Scientist: The target is an archaeal RelE toxin, from an addiction module: MSWSVELTERAFRDLGSLDPVVGRRVVAKLEEAAGNPSRFFARLVGSDEFRMRVGDYRVLAILAHEMKVIVVARIEHRSRVYARR

The starting design is a 63-residue minibinder: ERSITLRVWFSPDREEIVNKIAERFKKQFASDAVVDYLPFDENDDGSDDDSEKLLELIIYLKE

Co-folded model of the target and the binder:
Amino acid sequence: MSWSVELTERAFRDLGSLDPVVGRRVVAKLEEAAGNPSRFFARLVGSDEFRMRVGDYRVLAILAHEMKVIVVARIEHRSRVYARR
Amino acid sequence: ERSITLRVWFSPDREEIVNKIAERFKKQFASDAVVDYLPFDENDDGSDDDSEKLLELIIYLKE
Repeated sequence: MSWSVELTERAFRDLGSLDPVVGRRVVAKLEEAAGNPSRFFARLVGSDEFRMRVGDYRVLAILAHEMKVIVVARIEHRSRVYARR
Repeated sequence: ERSITLRVWFSPDREEIVNKIAERFKKQFASDAVVDYLPFDENDDGSDDDSEKLLELIIYLKE
């Protein structure tokens, strides 16, 4: 019933670059999401990608429902666009 | 008992970088991680083989 979790090389690099506390939270939330991805990931408008929030970060992934695989494409810090003005 | 397996597909010519990232990752999860590699084929000359390799990391979650 649990989904498999795969990471692109980019996503693996992103994960390894996180502060250790944040990285552990991301992995833990991915484990929870693997049991029921639709409860954690929301599809981005106009895209095939899905997003899951982990604190100030976003985990961006493709959900391959037929194979039950979460393919993590990248992990990005929430943009503070209005803070950049 | 709780664990998650993370799978990373990579090109053989990127193995050194992937290994460095994996070592950093192991330090983050020291006692809670087991890194397992599928067989590596250095002779992927691009003939008719799949050129990508797989790294698996098994992370045991505290609970």

Where does it sit?

Colleague: Its first strand pairs with the target strand carrying V5, E6 and L7. Its helix and third strand cover a helical surface, where the target's F12, L15 and V27 lie among charged residues such as E9, R24 and E31. All structures and binding effects here are computed, not measured.

Scientist: The first trial changes binder R to Q at position 14 and F to R at 25. R14, in a loop, forms a salt bridge with target E9, and F25, in the helix, packs on target F12 and L15. Would this disrupt binding?

Colleague: Yes, predicted binding suffers. Q14 still touches E9, without the salt bridge. R25 hydrogen-bonds to the L15 backbone but leaves F12. Either loss could be responsible.

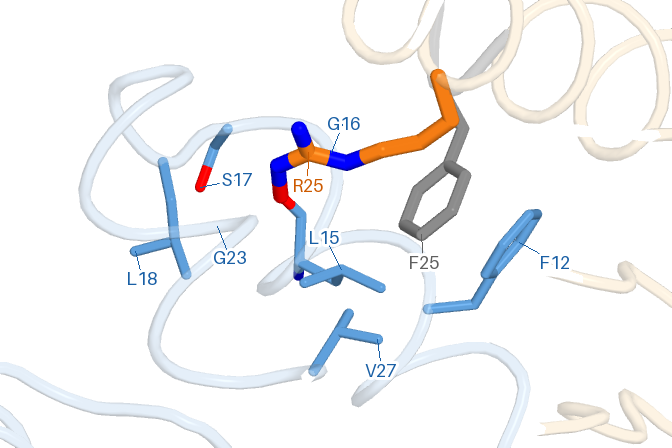
F to R at binder position 25 near target F12, L15 and G16, with the old side chain gray, the new one orange and target residues blue. Dashes in these pictures mark polar contacts in a single prediction; the text follows the consensus of the predictions, so the two can differ.

Scientist: Back on the starting design, loop residue S31 has no steady target contact. Would S to F at position 31 mature affinity?

Colleague: No, predicted affinity stays about flat. The ring finds no lasting partner either, so the replacement is dropped.

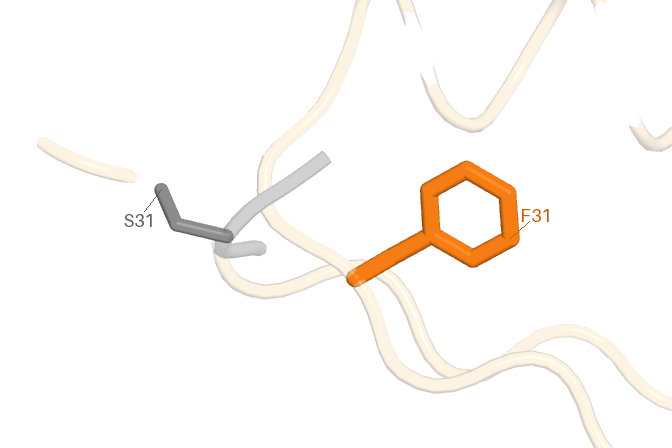
S to F at position 31, with the old binder laid onto the new pose and no target residue close enough to draw.

Scientist: Take R to Y at position 2 and R to E at 14. The arginines form salt bridges with target E31 and E9, respectively. Does the modelled complex tighten or loosen?

Colleague: It loosens. Y2 only rests against E31, and E14 brings negative charge close to E9. Lost attraction and added repulsion probably contribute, though their shares are unknown.

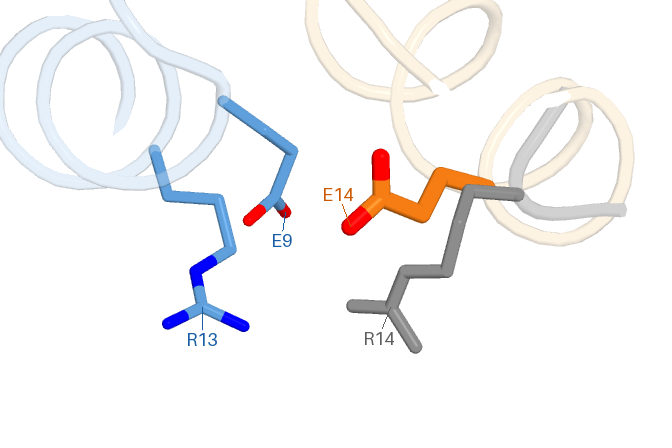
R to E at position 14, beside target E9 and R13.

Scientist: What about R to H at position 14 with V to M at 18? R14 pairs with target E9, and V18, in the helix, packs on E9 and F12. Is that a gain in affinity?

Colleague: Yes, predicted affinity improves, making this the best design so far. H14 hydrogen-bonds to E9, so the salt bridge is evidently replaceable. M18 keeps both of valine's partners, and its longer, flexible chain may fit them better. Binder S11 also gains a backbone hydrogen bond to E9. Neither replacement can take the credit alone.

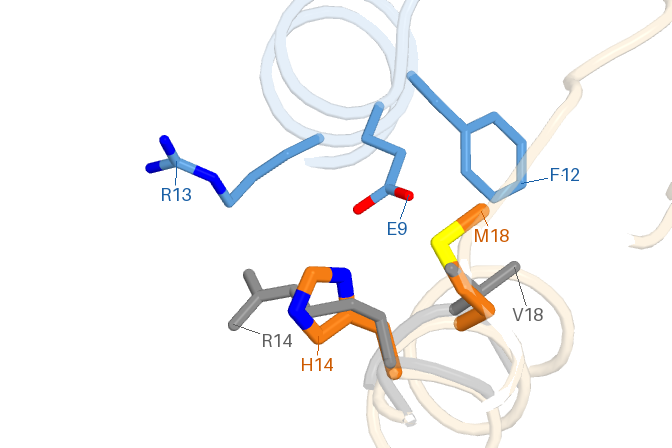
V to M at position 18 and R to H at 14, with target E9, F12 and R13.

Scientist: On that design, consider F to M at position 10, A to V at 22 and R to Q at 24. F10 packs on target E9, while A22 grazes F12 and binder R24 grazes G16 and S17. Hypothetically, better or worse?

Colleague: Worse, by prediction. M10 keeps E9, V22 packs on F12, and Q24 only brushes G16. These contacts don't explain the decline.

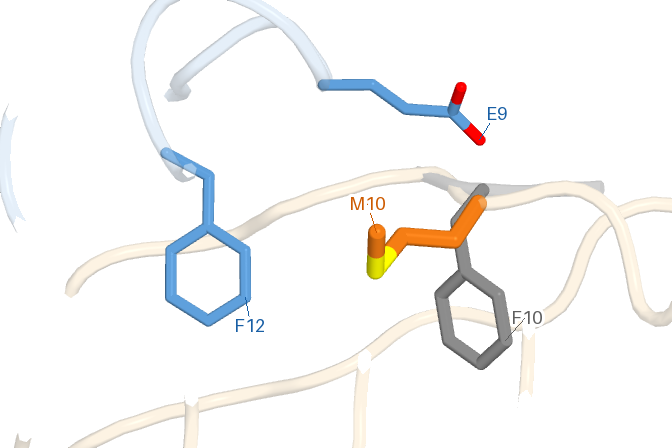
F to M at position 10, near target E9 and F12.

Scientist: Now F to R at position 25 with L to V at 61. F25 covers target F12, L15 and G16, and L61, on the third strand, meets A28 and E31. Is that neutral?

Colleague: No, it is predicted to be highly detrimental. R25 keeps those neighbours and hydrogen-bonds to the F12 backbone, while the shorter V61 loses A28. Both trials containing R25 fare worse, suggesting this greasy patch dislikes charge, though neither isolates it.

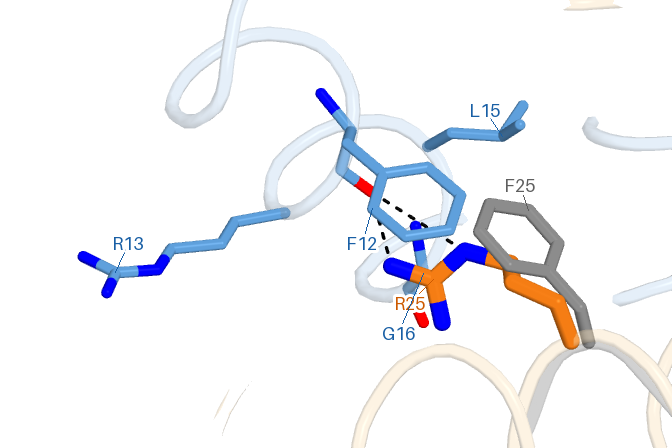
F to R at position 25, with target F12, R13, L15 and G16.

Scientist: Next come I to E at position 4, L to F at 57 and K to R at 62. I4 packs on target L30 and E31, L57 skims F12, and K62 has no steady partner. Would these disrupt binding?

Colleague: Yes, predicted binding is badly disrupted, and the binder cannot be placed reliably. A glutamate beside L30 and E31 could be unwelcome, or F57 could crowd the core, but there are no dependable contacts to check.

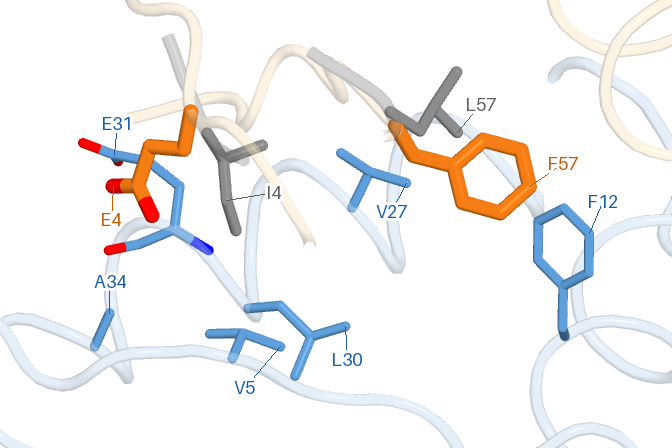
I to E at position 4 and L to F at 57, laid onto the earlier design's pose near target V5, F12, V27, L30 and E31.

Scientist: Would F to I at position 25, alone, mature affinity? The ring lies on target F12, L15 and G16.

Colleague: Yes, it is expected to, and this becomes the best design so far. I25 covers the same residues. Binder A22 settles onto F12 and Q28 bonds to the target L18 backbone, although D32 loses its salt bridge with target R24. A smaller side chain that stays hydrophobic may let the helix seat better.

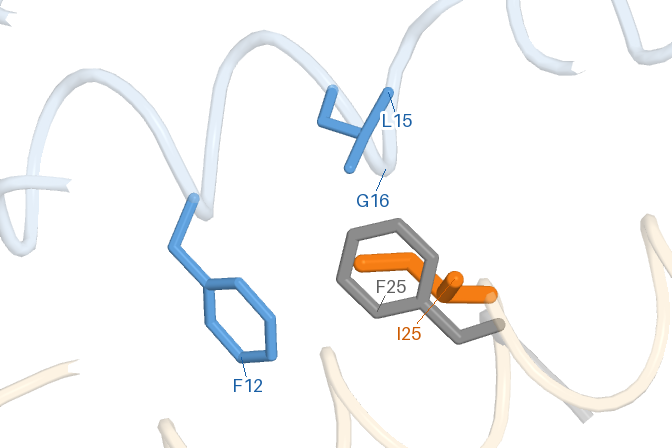
F to I at position 25, against target F12, L15 and G16.

Scientist: From there, take R to K at position 2, W to N at 9 and M to Y at 18. R2 pairs with target E31, W9 lightly touches E6, L7 and E9, and M18 packs on E9 and F12. Tighter or looser?

Colleague: Much looser in the model. K2 loses the salt bridge despite its charge, and N9 stays peripheral. Y18 adds a hydrogen bond to E9, but binder H14 no longer packs on E9, nor A22 on F12. The bulky ring may displace its neighbours.

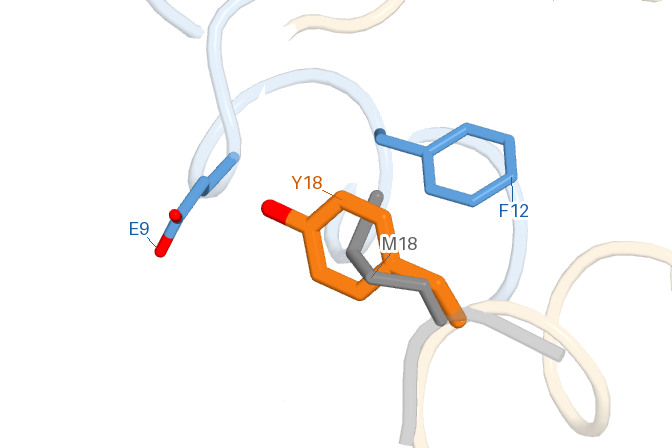
M to Y at position 18, beside target E9 and F12.

Scientist: Consider I to F at position 4, W to V at 9 and M to I at 18. I4 meets target V5, L30 and E31, W9 grazes the target strand, and M18 sits on E9 and F12. Does affinity gain?

Colleague: No, predicted affinity falls. F4 additionally reaches V27, V9 packs on E6, and I18 keeps methionine's partners. However, binder V8 loses target L7 and L61 loses A28, so extra reach in one place may disturb the fit elsewhere.

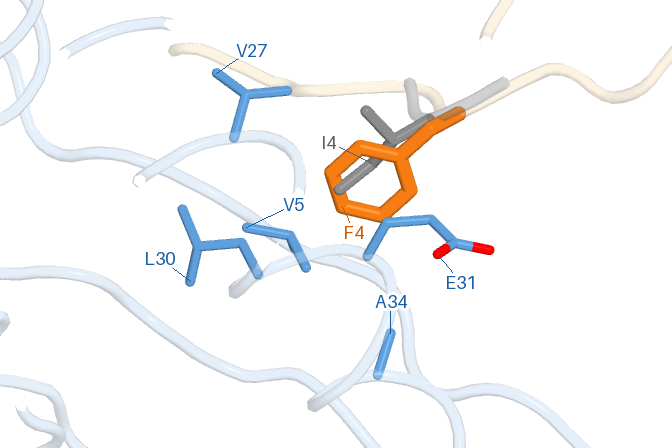
I to F at position 4, among target V5, V27, L30, E31 and A34.

Scientist: Binder L57 only just reaches target F12. Hypothetically, is L to K at position 57 better or worse?

Colleague: Far worse, the prediction says. K57 has no steady target contact and the pose shifts. Binder L55 leaves F12, and Q28 loses its bonds to the target backbone. The leucine probably supports the hydrophobic core around F12, where charge would be costly.

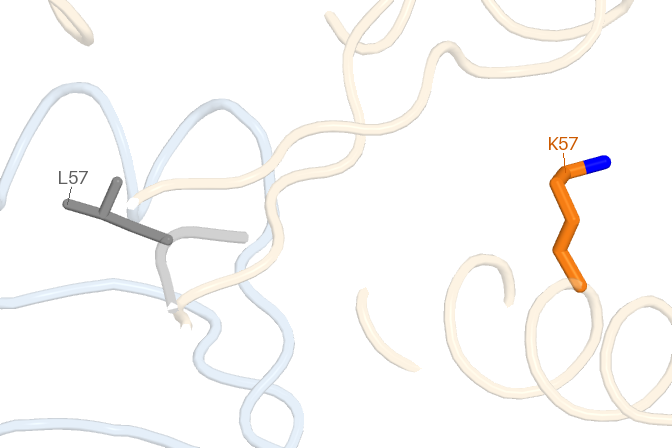
L to K at position 57, with the old binder laid onto the new pose and no target residue near enough to show.

Scientist: On the same strand, I59 packs on target V27. Is I to L at position 59 neutral?

Colleague: Yes, essentially neutral in the model. L59 also packs on V27, which apparently accepts either shape. The best design so far keeps isoleucine.

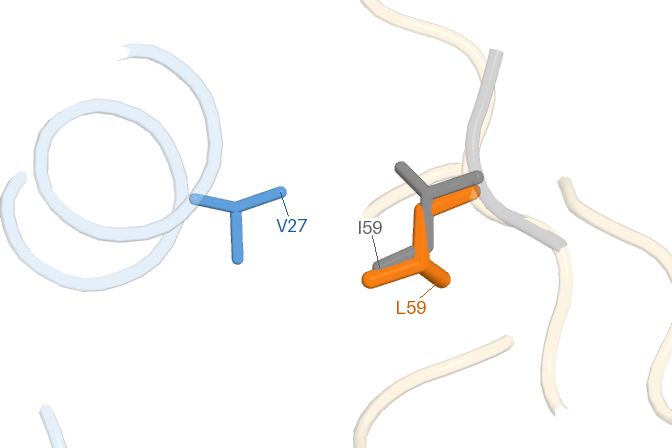
I to L at position 59, against target V27.

Scientist: Binder R24 now packs on target G16 and hydrogen-bonds to its backbone. Would R to H at position 24 disrupt binding?

Colleague: No, predicted binding looks undisturbed. H24 reproduces both interactions, so a full positive charge seems unnecessary. Arginine stays.

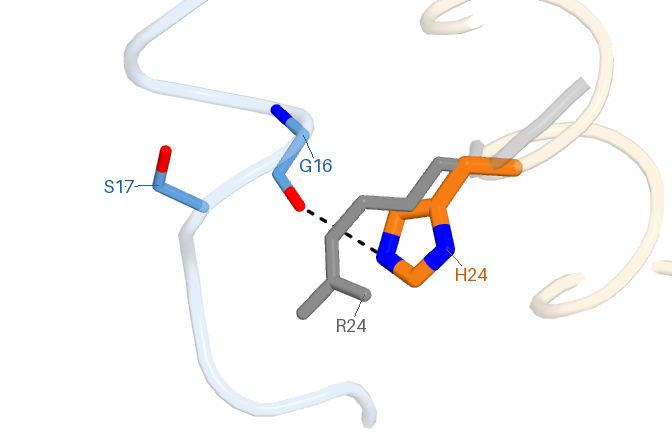
R to H at position 24, near target G16 and S17.

Scientist: Binder R7 makes backbone hydrogen bonds with target V5 and L7 and packs on E6. Would R to D at position 7 mature affinity?

Colleague: No, computed affinity hardly moves, and it is not carried forward. D7 keeps those contacts. Strand pairing uses main-chain atoms, which probably explains why even charge reversal is tolerated.

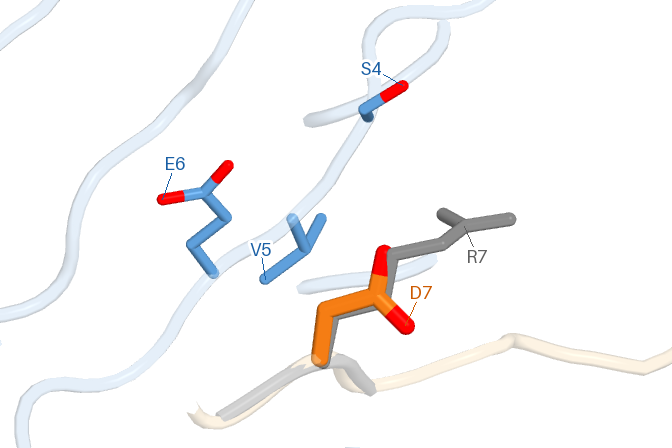
R to D at position 7, alongside target S4, V5 and E6.

Scientist: Take S to F at position 3, S to F at 31 and D to N at 48. S3 brushes target E31, and the two loop residues lack steady contacts. Does the modelled complex tighten or loosen?

Colleague: It tightens, giving a new best design so far. F3 still only brushes E31 and N48 has no steady partner, but F31 packs on target R24 and V27. Binder F29 gains L15, L18 and P20, while Q28 loses its bonds to the target backbone. Broader hydrophobic coverage may explain the gain. Yet F31 alone did little in the starting design, so any benefit presumably depends on other replacements.

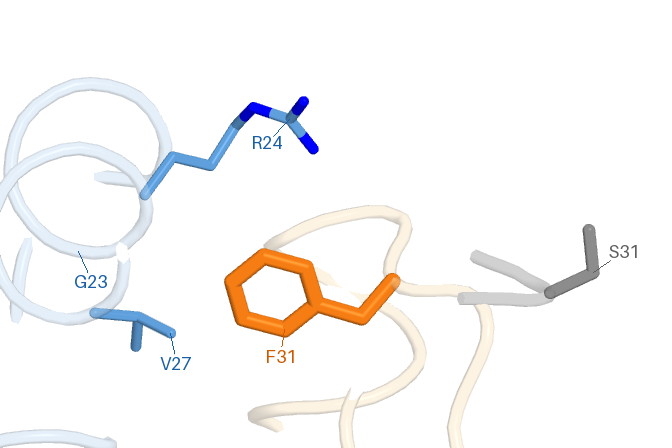
S to F at position 31, with the old binder laid onto the new pose, near target G23, R24 and V27.

Scientist: Binder F29 packs on target L15, L18, P20 and G23, with a backbone hydrogen bond to R24. Is F to A at position 29 a gain in affinity?

Colleague: No, it reduces predicted affinity. A29 barely reaches target R24, and a methyl group is likely too small to cover that patch.

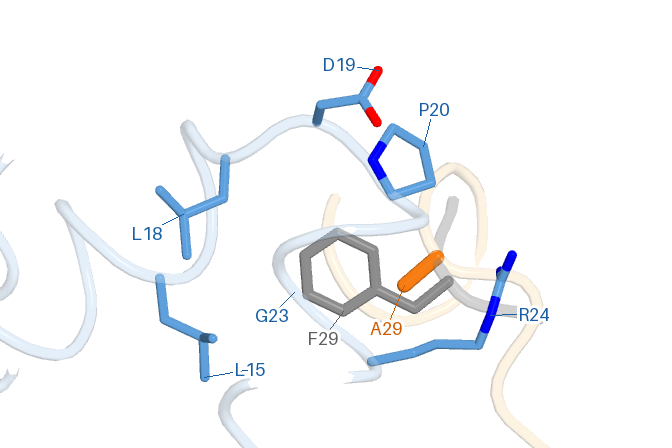
F to A at position 29, facing target L15, L18, P20, G23 and R24.

Scientist: Which design is best overall?

Colleague: The one carrying F3, H14, M18, I25, F31 and N48, predicted to bind far better than the start, with a confidently modelled interface: ERFITLRVWFSPDHEEIMNKIAERIKKQFAFDAVVDYLPFDENDDGSNDDSEKLLELIIYLKE

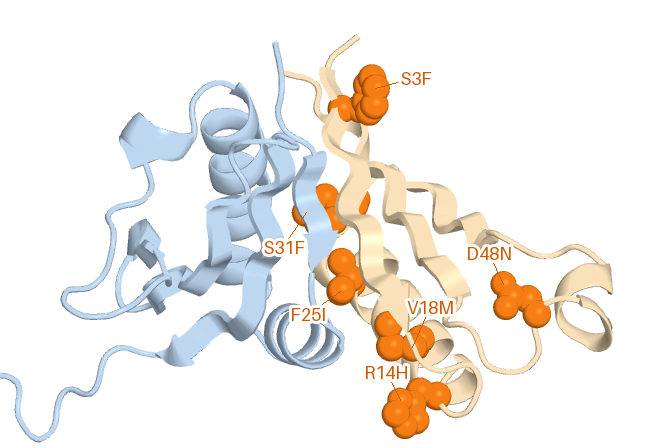
The final complex, with the target pale blue, the binder pale orange and side chains that differ from the start as orange spheres.

Scientist: So what does this target want?

Colleague: The predictions favor backbone pairing with target V5 and L7, where binder position 7 tolerates either charge, and a hydrophobic cover over target F12 from binder V8, M18, I21, A22, I25, L55 and L57. Position 25 prefers isoleucine to phenylalanine, 29 wants a large hydrophobic side chain, and 59 accepts isoleucine or leucine. F31 can extend that cover in a suitable background.

At the edges, the best design offers target E9 a hydrogen bond from H14, and target E31 a salt bridge from R2, with I4 and L61 packed alongside. The predictions argue against lysine at 57 and alanine at 29. Less certainly, since these came with other replacements, they discourage arginine at 25, glutamate at 4 or 14, and aromatic rings at 4 or 18.